A nanobody against an ArsR-type helix-turn-helix protein

An arginine sits near the end of a helix in the target, an HTH arsR-type domain-containing protein from Actinomycetota. Its long, charged side chain shares the site with a glutamate, a leucine and a second helix rich in alanine.

The target sequence is: MDRASARIFDALGDPVRRSILELLRAGEQPAGAIVAAVQAITPISQPAVSQHLKVLREAGLLSARAEGTRRIYTLDTTGTRTAQDWLAWLLDPLAPFAQPLDALATEVARGKRERRGERSDDRDVRPA

The starting binder, a nanobody, is: EVQLVESGGGLVQAGGSLRLSCVASGIDIRQSMKAWYRQPPGNERDWVATIFQKRIGYADSVKGRFTVSRDNAKNTLYLQMNSLEPEDTATYYCWDSKSGIWGQGTLVTVSS

Predicted complex (target, then binder):
Amino acid sequence: MDRASARIFDALGDPVRRSILELLRAGEQPAGAIVAAVQAITPISQPAVSQHLKVLREAGLLSARAEGTRRIYTLDTTGTRTAQDWLAWLLDPLAPFAQPLDALATEVARGKRERRGERSDDRDVRPA
Amino acid sequence: EVQLVESGGGLVQAGGSLRLSCVASGIDIRQSMKAWYRQPPGNERDWVATIFQKRIGYADSVKGRFTVSRDNAKNTLYLQMNSLEPEDTATYYCWDSKSGIWGQGTLVTVSS
């Protein structure tokens, strides 16, 4: 697991941070509303909620923008997509067997954006 | 499939009371966070209250006047609204955090 994926899963491992992300499914919200809603459902200080918001933002799980004197938070799909892609790769039954043949085919076909060094498919996960 | 159906809205005089209901189907009312939001005419949707497990929280504007409860046997969330003010006029929505689903809303009009 690379460092970016590890940071995302670390951020998701905390129940308060998961609650914050769930609250943001209702749409963007000002920091004060998030703090009030989180404090309503768990005994936590406002500085602790602010620290959780920082951790989530740094992991790419939410974003913030200034609106006058308020800070508005929105879900950010960057981190969740990265986590989803990693889980899809983990569940790909062909990932460990694709490299010998794909490596040979890739060496022959190189010179393009293939190029990104990525896994071949993150969609194979669910039916298996 | 998860559905939330609000009811109990209507016209009420200032100082009056009203109870809103949110009937859930496809999900247990006890699971995940549930919330009430309201949208005043011409304005954005505002948070009113959240319930999760045994904890309930309220927006400052409604504390002491509004009470959330639930009836697990009927899979129903309630919002009891007392001492209503004209500023409480809004469409009230029930929301579920796990599904992200909103109900259709129920209109509350408080006349002075």

Numbering runs sequentially along each chain and follows no antibody scheme. Every structure and every effect on binding described here is a computed prediction, and none has been measured.

At the start, the binder's M33 and W95 rest on the target helix spanning S19 to A26, while its W47, F52 and R55 cover the helix ending at I41. Binder residues 97 to 99 make backbone hydrogen bonds to the arginine, target R25. Each step makes one mutation in the incumbent, the best binder so far.

The first step, G100→W in CDR3, is predicted to impair binding. The glycine only grazes target R25, and with tryptophan the binder can no longer be placed reliably. The loop may have trouble accommodating a large nonpolar group here.

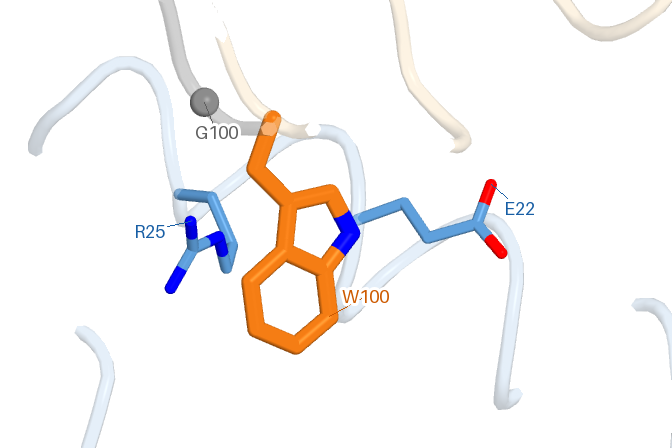
G100→W beside target E22 and R25, with the old side chain gray, the new one orange and target residues blue. In every panel, a dashed line is a polar contact in that particular model; the text goes by what most predictions agree on, which may be fewer bonds.

F52→Y in CDR2 is expected to help, and it joins the incumbent. Both rings lie against target I41, and the one new contact brings binder E44 near target E67, a pairing of like charges. These contacts do not explain the gain.

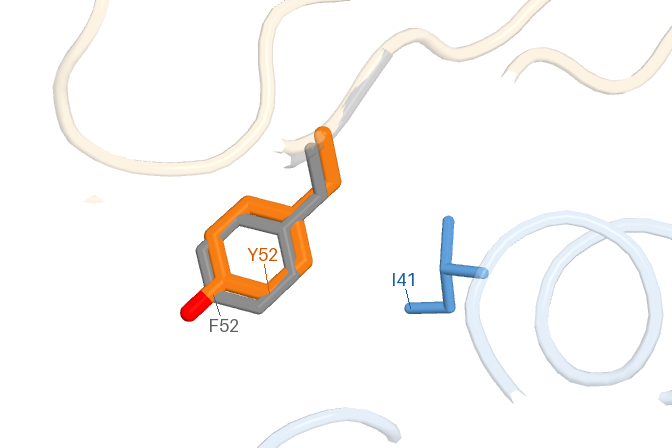
F52→Y beside target I41.

R55→F, also in CDR2, underperforms in silico. Arginine stretches along target A40, I41, T42 and P43, where the helix gives way to a loop. The variant has no dependable pose, perhaps because a rigid ring cannot follow that surface.

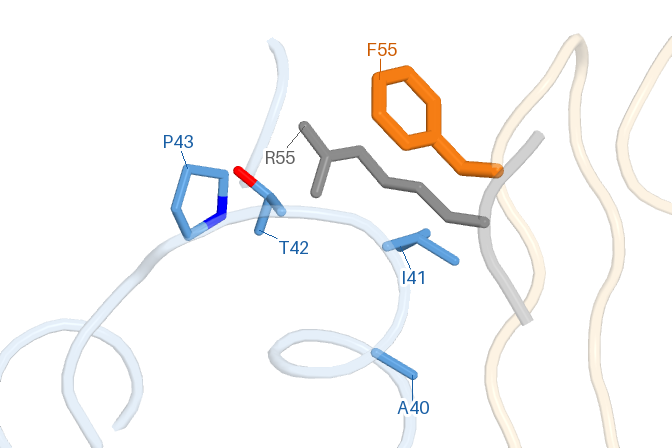
R55→F with target A40, I41, T42 and P43.

In CDR3, W95→F is predicted to be harmful. Tryptophan spans target L23, R25 and A26, and the smaller ring leaves the docking uncertain. Being aromatic is apparently not enough.

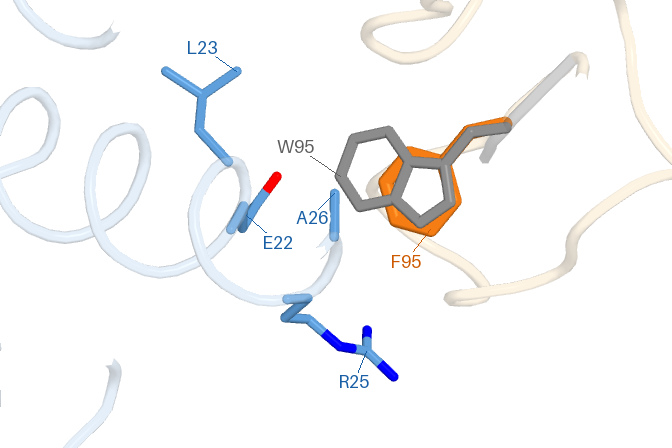
W95→F with target E22, L23, R25 and A26.

W95→S is expected to hurt severely. Serine offers almost none of the surface that tryptophan lays over target L23 and A26, and no trustworthy complex emerges. Its larger penalty relative to phenylalanine suggests that nonpolar area matters here.

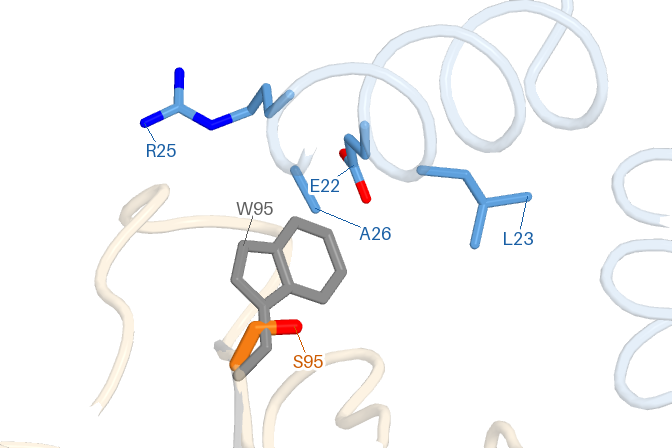
W95→S with target E22, L23, R25 and A26.

The CDR1 mutation M33→L is predicted to impair binding. In the incumbent, methionine touches target S19, E22 and L23 on one helix and I41 on the other. Leucine is similarly hydrophobic but gives no settled pose, so methionine's unbranched reach may be what counts.

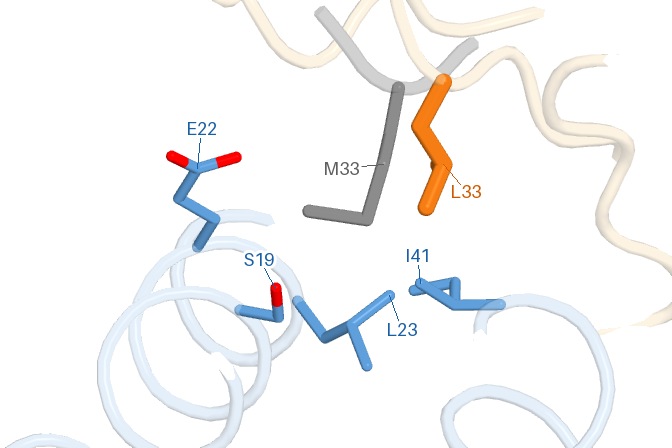
M33→L among target S19, E22, L23 and I41.

G57→I in CDR2 underperforms badly in silico. Glycine just brushes target A40, and the variant's placement is unreliable. A branched side chain could crowd the helix or strain the binder's own backbone.

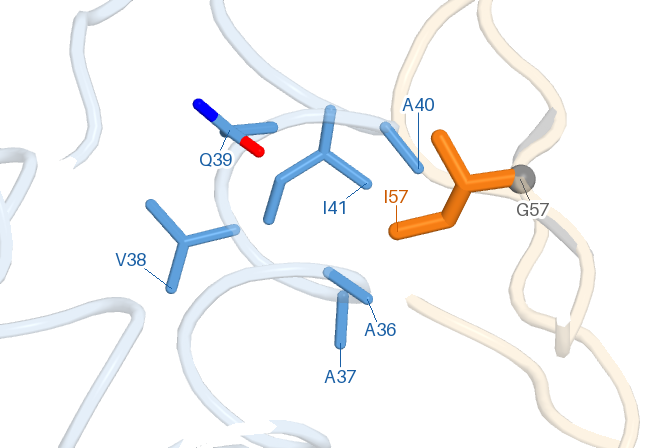
G57→I, laid onto the earlier design's pose, beside target residues A36 to I41.

Y52→M is predicted to be harmless but brings no clear gain, so tyrosine stays. Methionine still leans on target I41, though binder R55 loses its contact with target T42. A ring seems dispensable at this position.

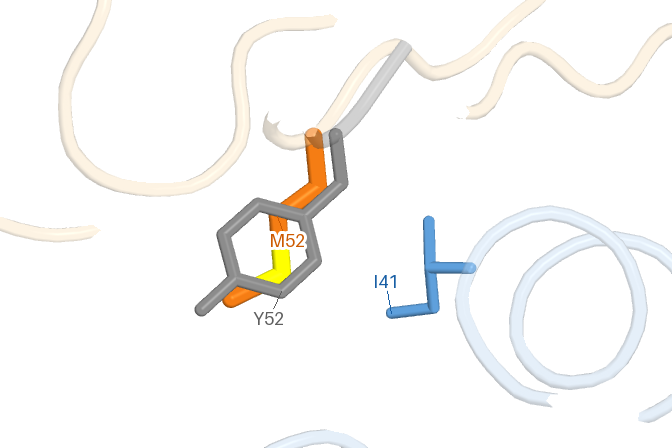
Y52→M beside target I41.

With M33→N, predicted binding is greatly impaired. Methionine's bridge between the two target helices gives way to an uncertain pose. Asparagine is both shorter and polar, which probably suits target L23 and I41 even less than leucine does.

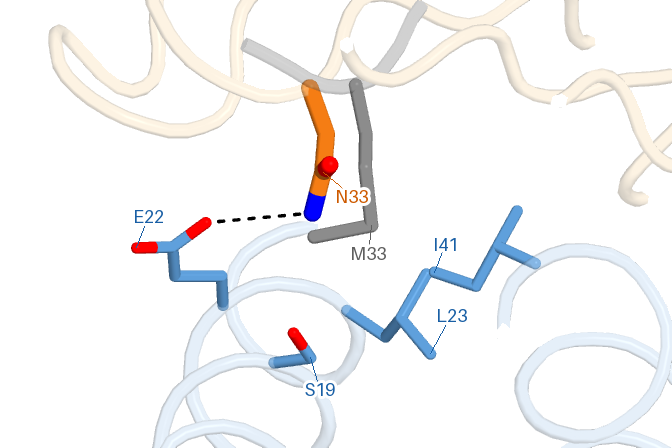
M33→N among target S19, E22, L23 and I41.

S99→L in CDR3 is expected to make little difference, and serine is retained. The backbone hydrogen bond to target R25 fades to a glancing touch, and binder M33 leaves target I41, while binder R55 gains a hydrogen bond to that isoleucine's backbone. These changes may roughly cancel.

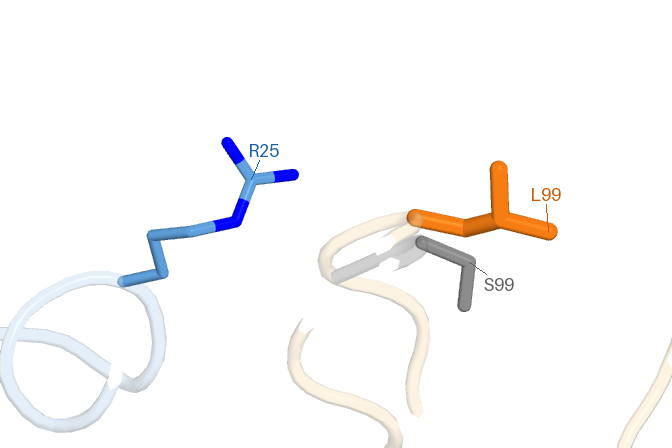
S99→L beside target R25.

Nearby in CDR3, S97→L is predicted to be very harmful. Serine hydrogen-bonds to target E22 and, through its backbone, to target R25. Leucine has no hydroxyl for the glutamate and may fit too poorly to compensate, though without a credible pose that remains a guess.

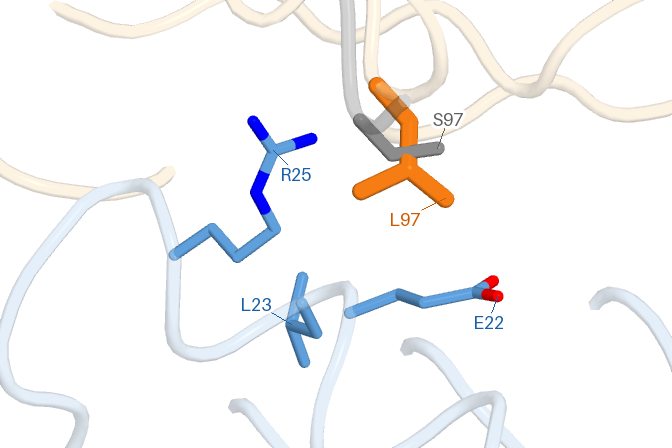
S97→L with target E22, L23 and R25.

G100→L is expected to hurt a great deal. Glycine's faint contact with target R25 again gives way to an unresolved arrangement. Leucine is smaller than tryptophan, so bulk alone seems an incomplete explanation, and nonpolar character beside the arginine may contribute.

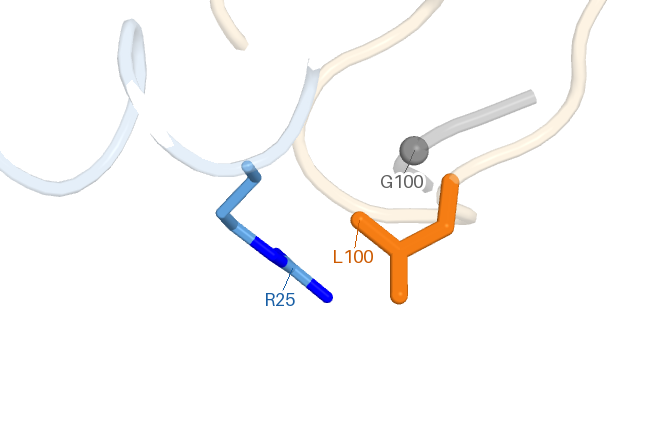
G100→L beside target R25.

W95→R underperforms by a wide margin in silico, with no convincing way to dock. A flexible cation replaces the broad ring over target L23 and A26, and it may also be repelled by target R25.

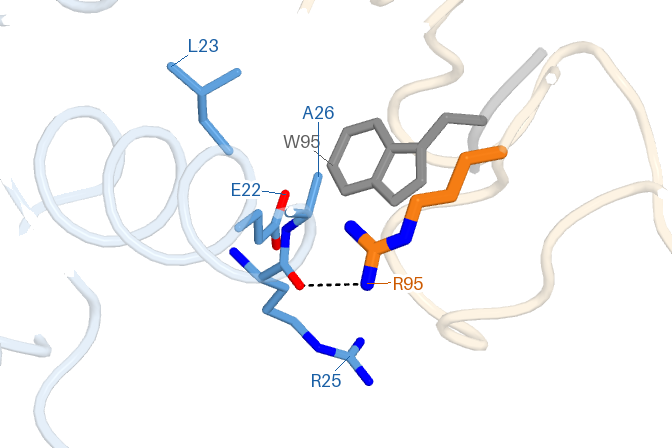
W95→R with target E22, L23, R25 and A26.

R55→V is predicted to impair binding. Valine is probably too short to trace target A40 through P43 as arginine does, and the complex becomes ill defined. Like phenylalanine, its side chain also lacks hydrogen-bond donors.

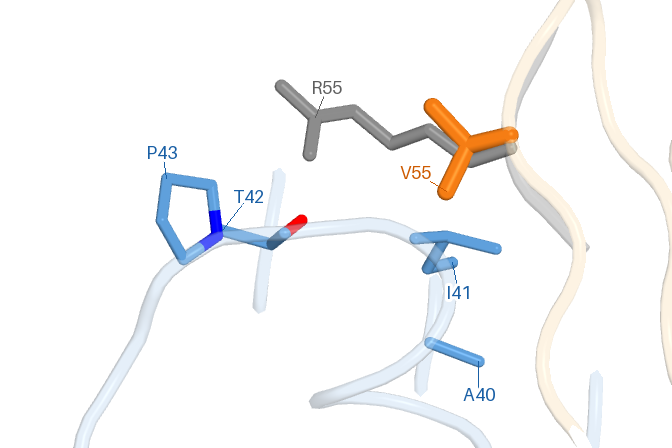
R55→V with target A40, I41, T42 and P43.

G100→N outperforms the incumbent in silico and is carried forward. Asparagine lies against target R25 and hydrogen-bonds to its backbone. Binder S99 gives up its own bond to that arginine, while binder R55 gains one to the backbone of target I41. An amide can bond where leucine cannot and is far more compact than tryptophan, which plausibly accounts for all three results.

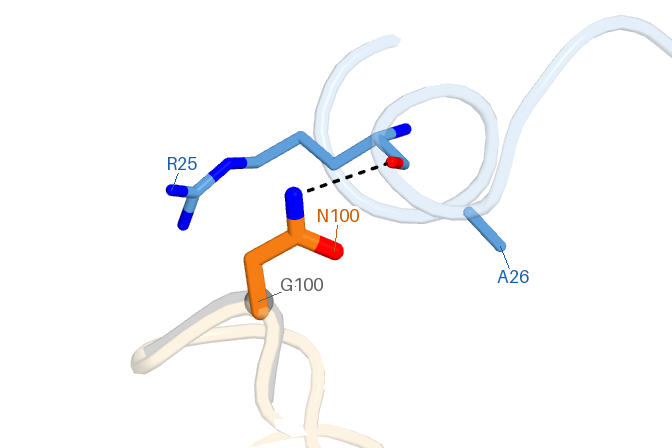
G100→N with target R25 and A26.

T50→I in CDR2 is predicted to improve binding greatly, giving a new incumbent. Threonine only skims target L23, A37 and I41, whereas isoleucine presses against the latter two, probably filling a hydrophobic gap. The neighbours engage as well: binder W47 reaches target A40, and binder Y52 touches target S19 and hydrogen-bonds to target E22. A close approach of like charges, binder E44 and target E28, disappears.

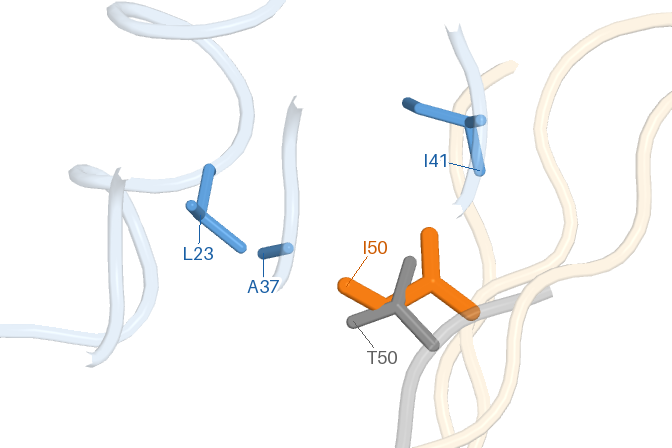
T50→I with target L23, A37 and I41.

S97→M is expected to help and is adopted. Serine's hydrogen bonds are traded for packing against target E22 and L23, and the pose shifts. Binder M33 moves off target S19, E22 and L23 onto A37 and I41, and binder Y37 settles against target Q29. Methionine's flexibility may allow a fit denied to branched leucine, although leucine was tried in an earlier incumbent.

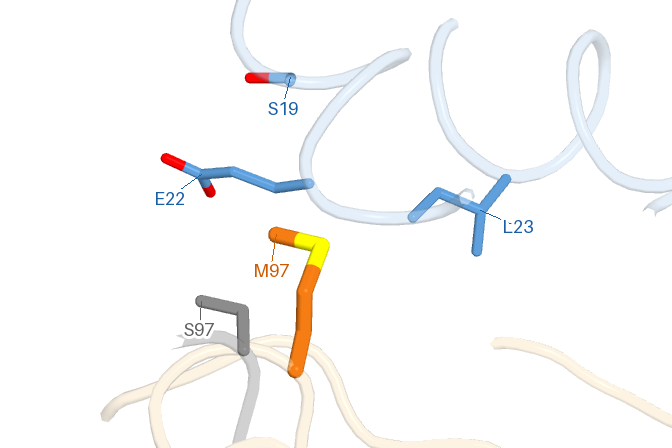
S97→M with target S19, E22 and L23.

I56→T in CDR2 is predicted to be strongly harmful. Neither residue holds a lasting contact with the target, yet binder I50 loses target A33 and binder R55 loses its bond to the backbone of target I41. The effect is presumably indirect, with isoleucine supporting the shape of CDR2.

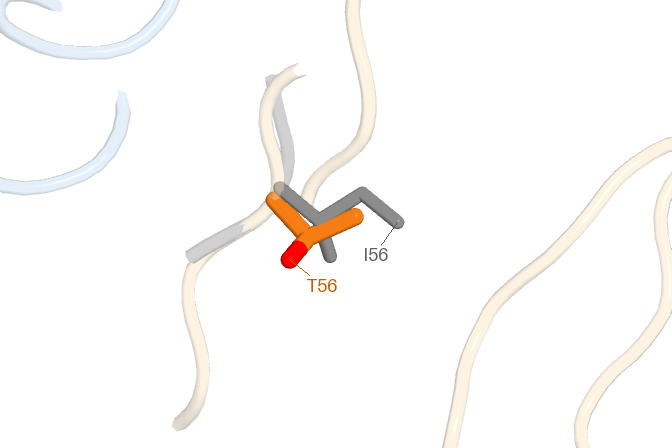
I56→T, with no target residue near enough to be drawn.

R55→T underperforms in silico. By now arginine hydrogen-bonds to the backbones of target A40 and I41 and rests on A40 and P43, while threonine keeps only the packing on A40. A helix end exposes carbonyl oxygens, which likely favor a long, positive donor over any of the three replacements.

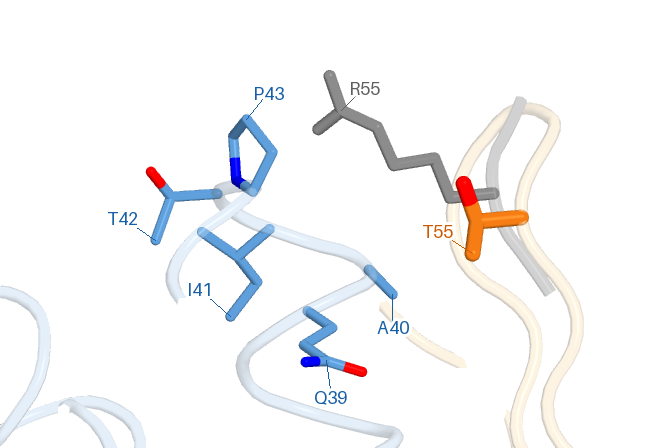
R55→T beside target residues Q39 to P43.

The best design carries F52→Y, G100→N, T50→I and S97→M. It far outperforms the starting nanobody in silico, and its interface is predicted with confidence.

Its sequence is: EVQLVESGGGLVQAGGSLRLSCVASGIDIRQSMKAWYRQPPGNERDWVAIIYQKRIGYADSVKGRFTVSRDNAKNTLYLQMNSLEPEDTATYYCWDMKSNIWGQGTLVTVSS

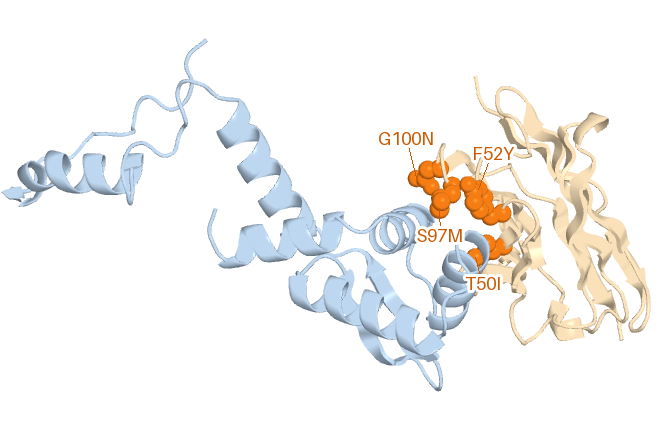
The whole final complex, with the target pale blue, the binder pale orange and the side chains that differ from the start as orange spheres.

The predictions favor a binder that covers both target helices with hydrophobic side chains and offers polar groups at their ends. On the first helix, that means broad W95 over target L23 and A26, flexible M97 against target E22 and L23, and compact, polar N100 beside target R25. On the second, it means I50 on target A33 and A37, unbranched M33 on target A37 and I41, Y52 on target A40 and I41, and long R55 reaching the backbone of those last two residues. Methionine did about as well at binder position 52 when tried.

The binder's framework adds contacts that no step tests: Y37 with target Q29, W47 with target P30, G32, A33 and A36, W102 with target A26, and a salt bridge from D46 to target R70. Binder E44 again lies near target E28, a possible liability.

In the binder, the predictions disfavor shrinking or charging W95, shortening M33, replacing R55 with a ring or a short side chain, placing leucine at 97, and putting large nonpolar groups at 57 or 100. They also favor keeping I56, even though it makes no steady contact with the target.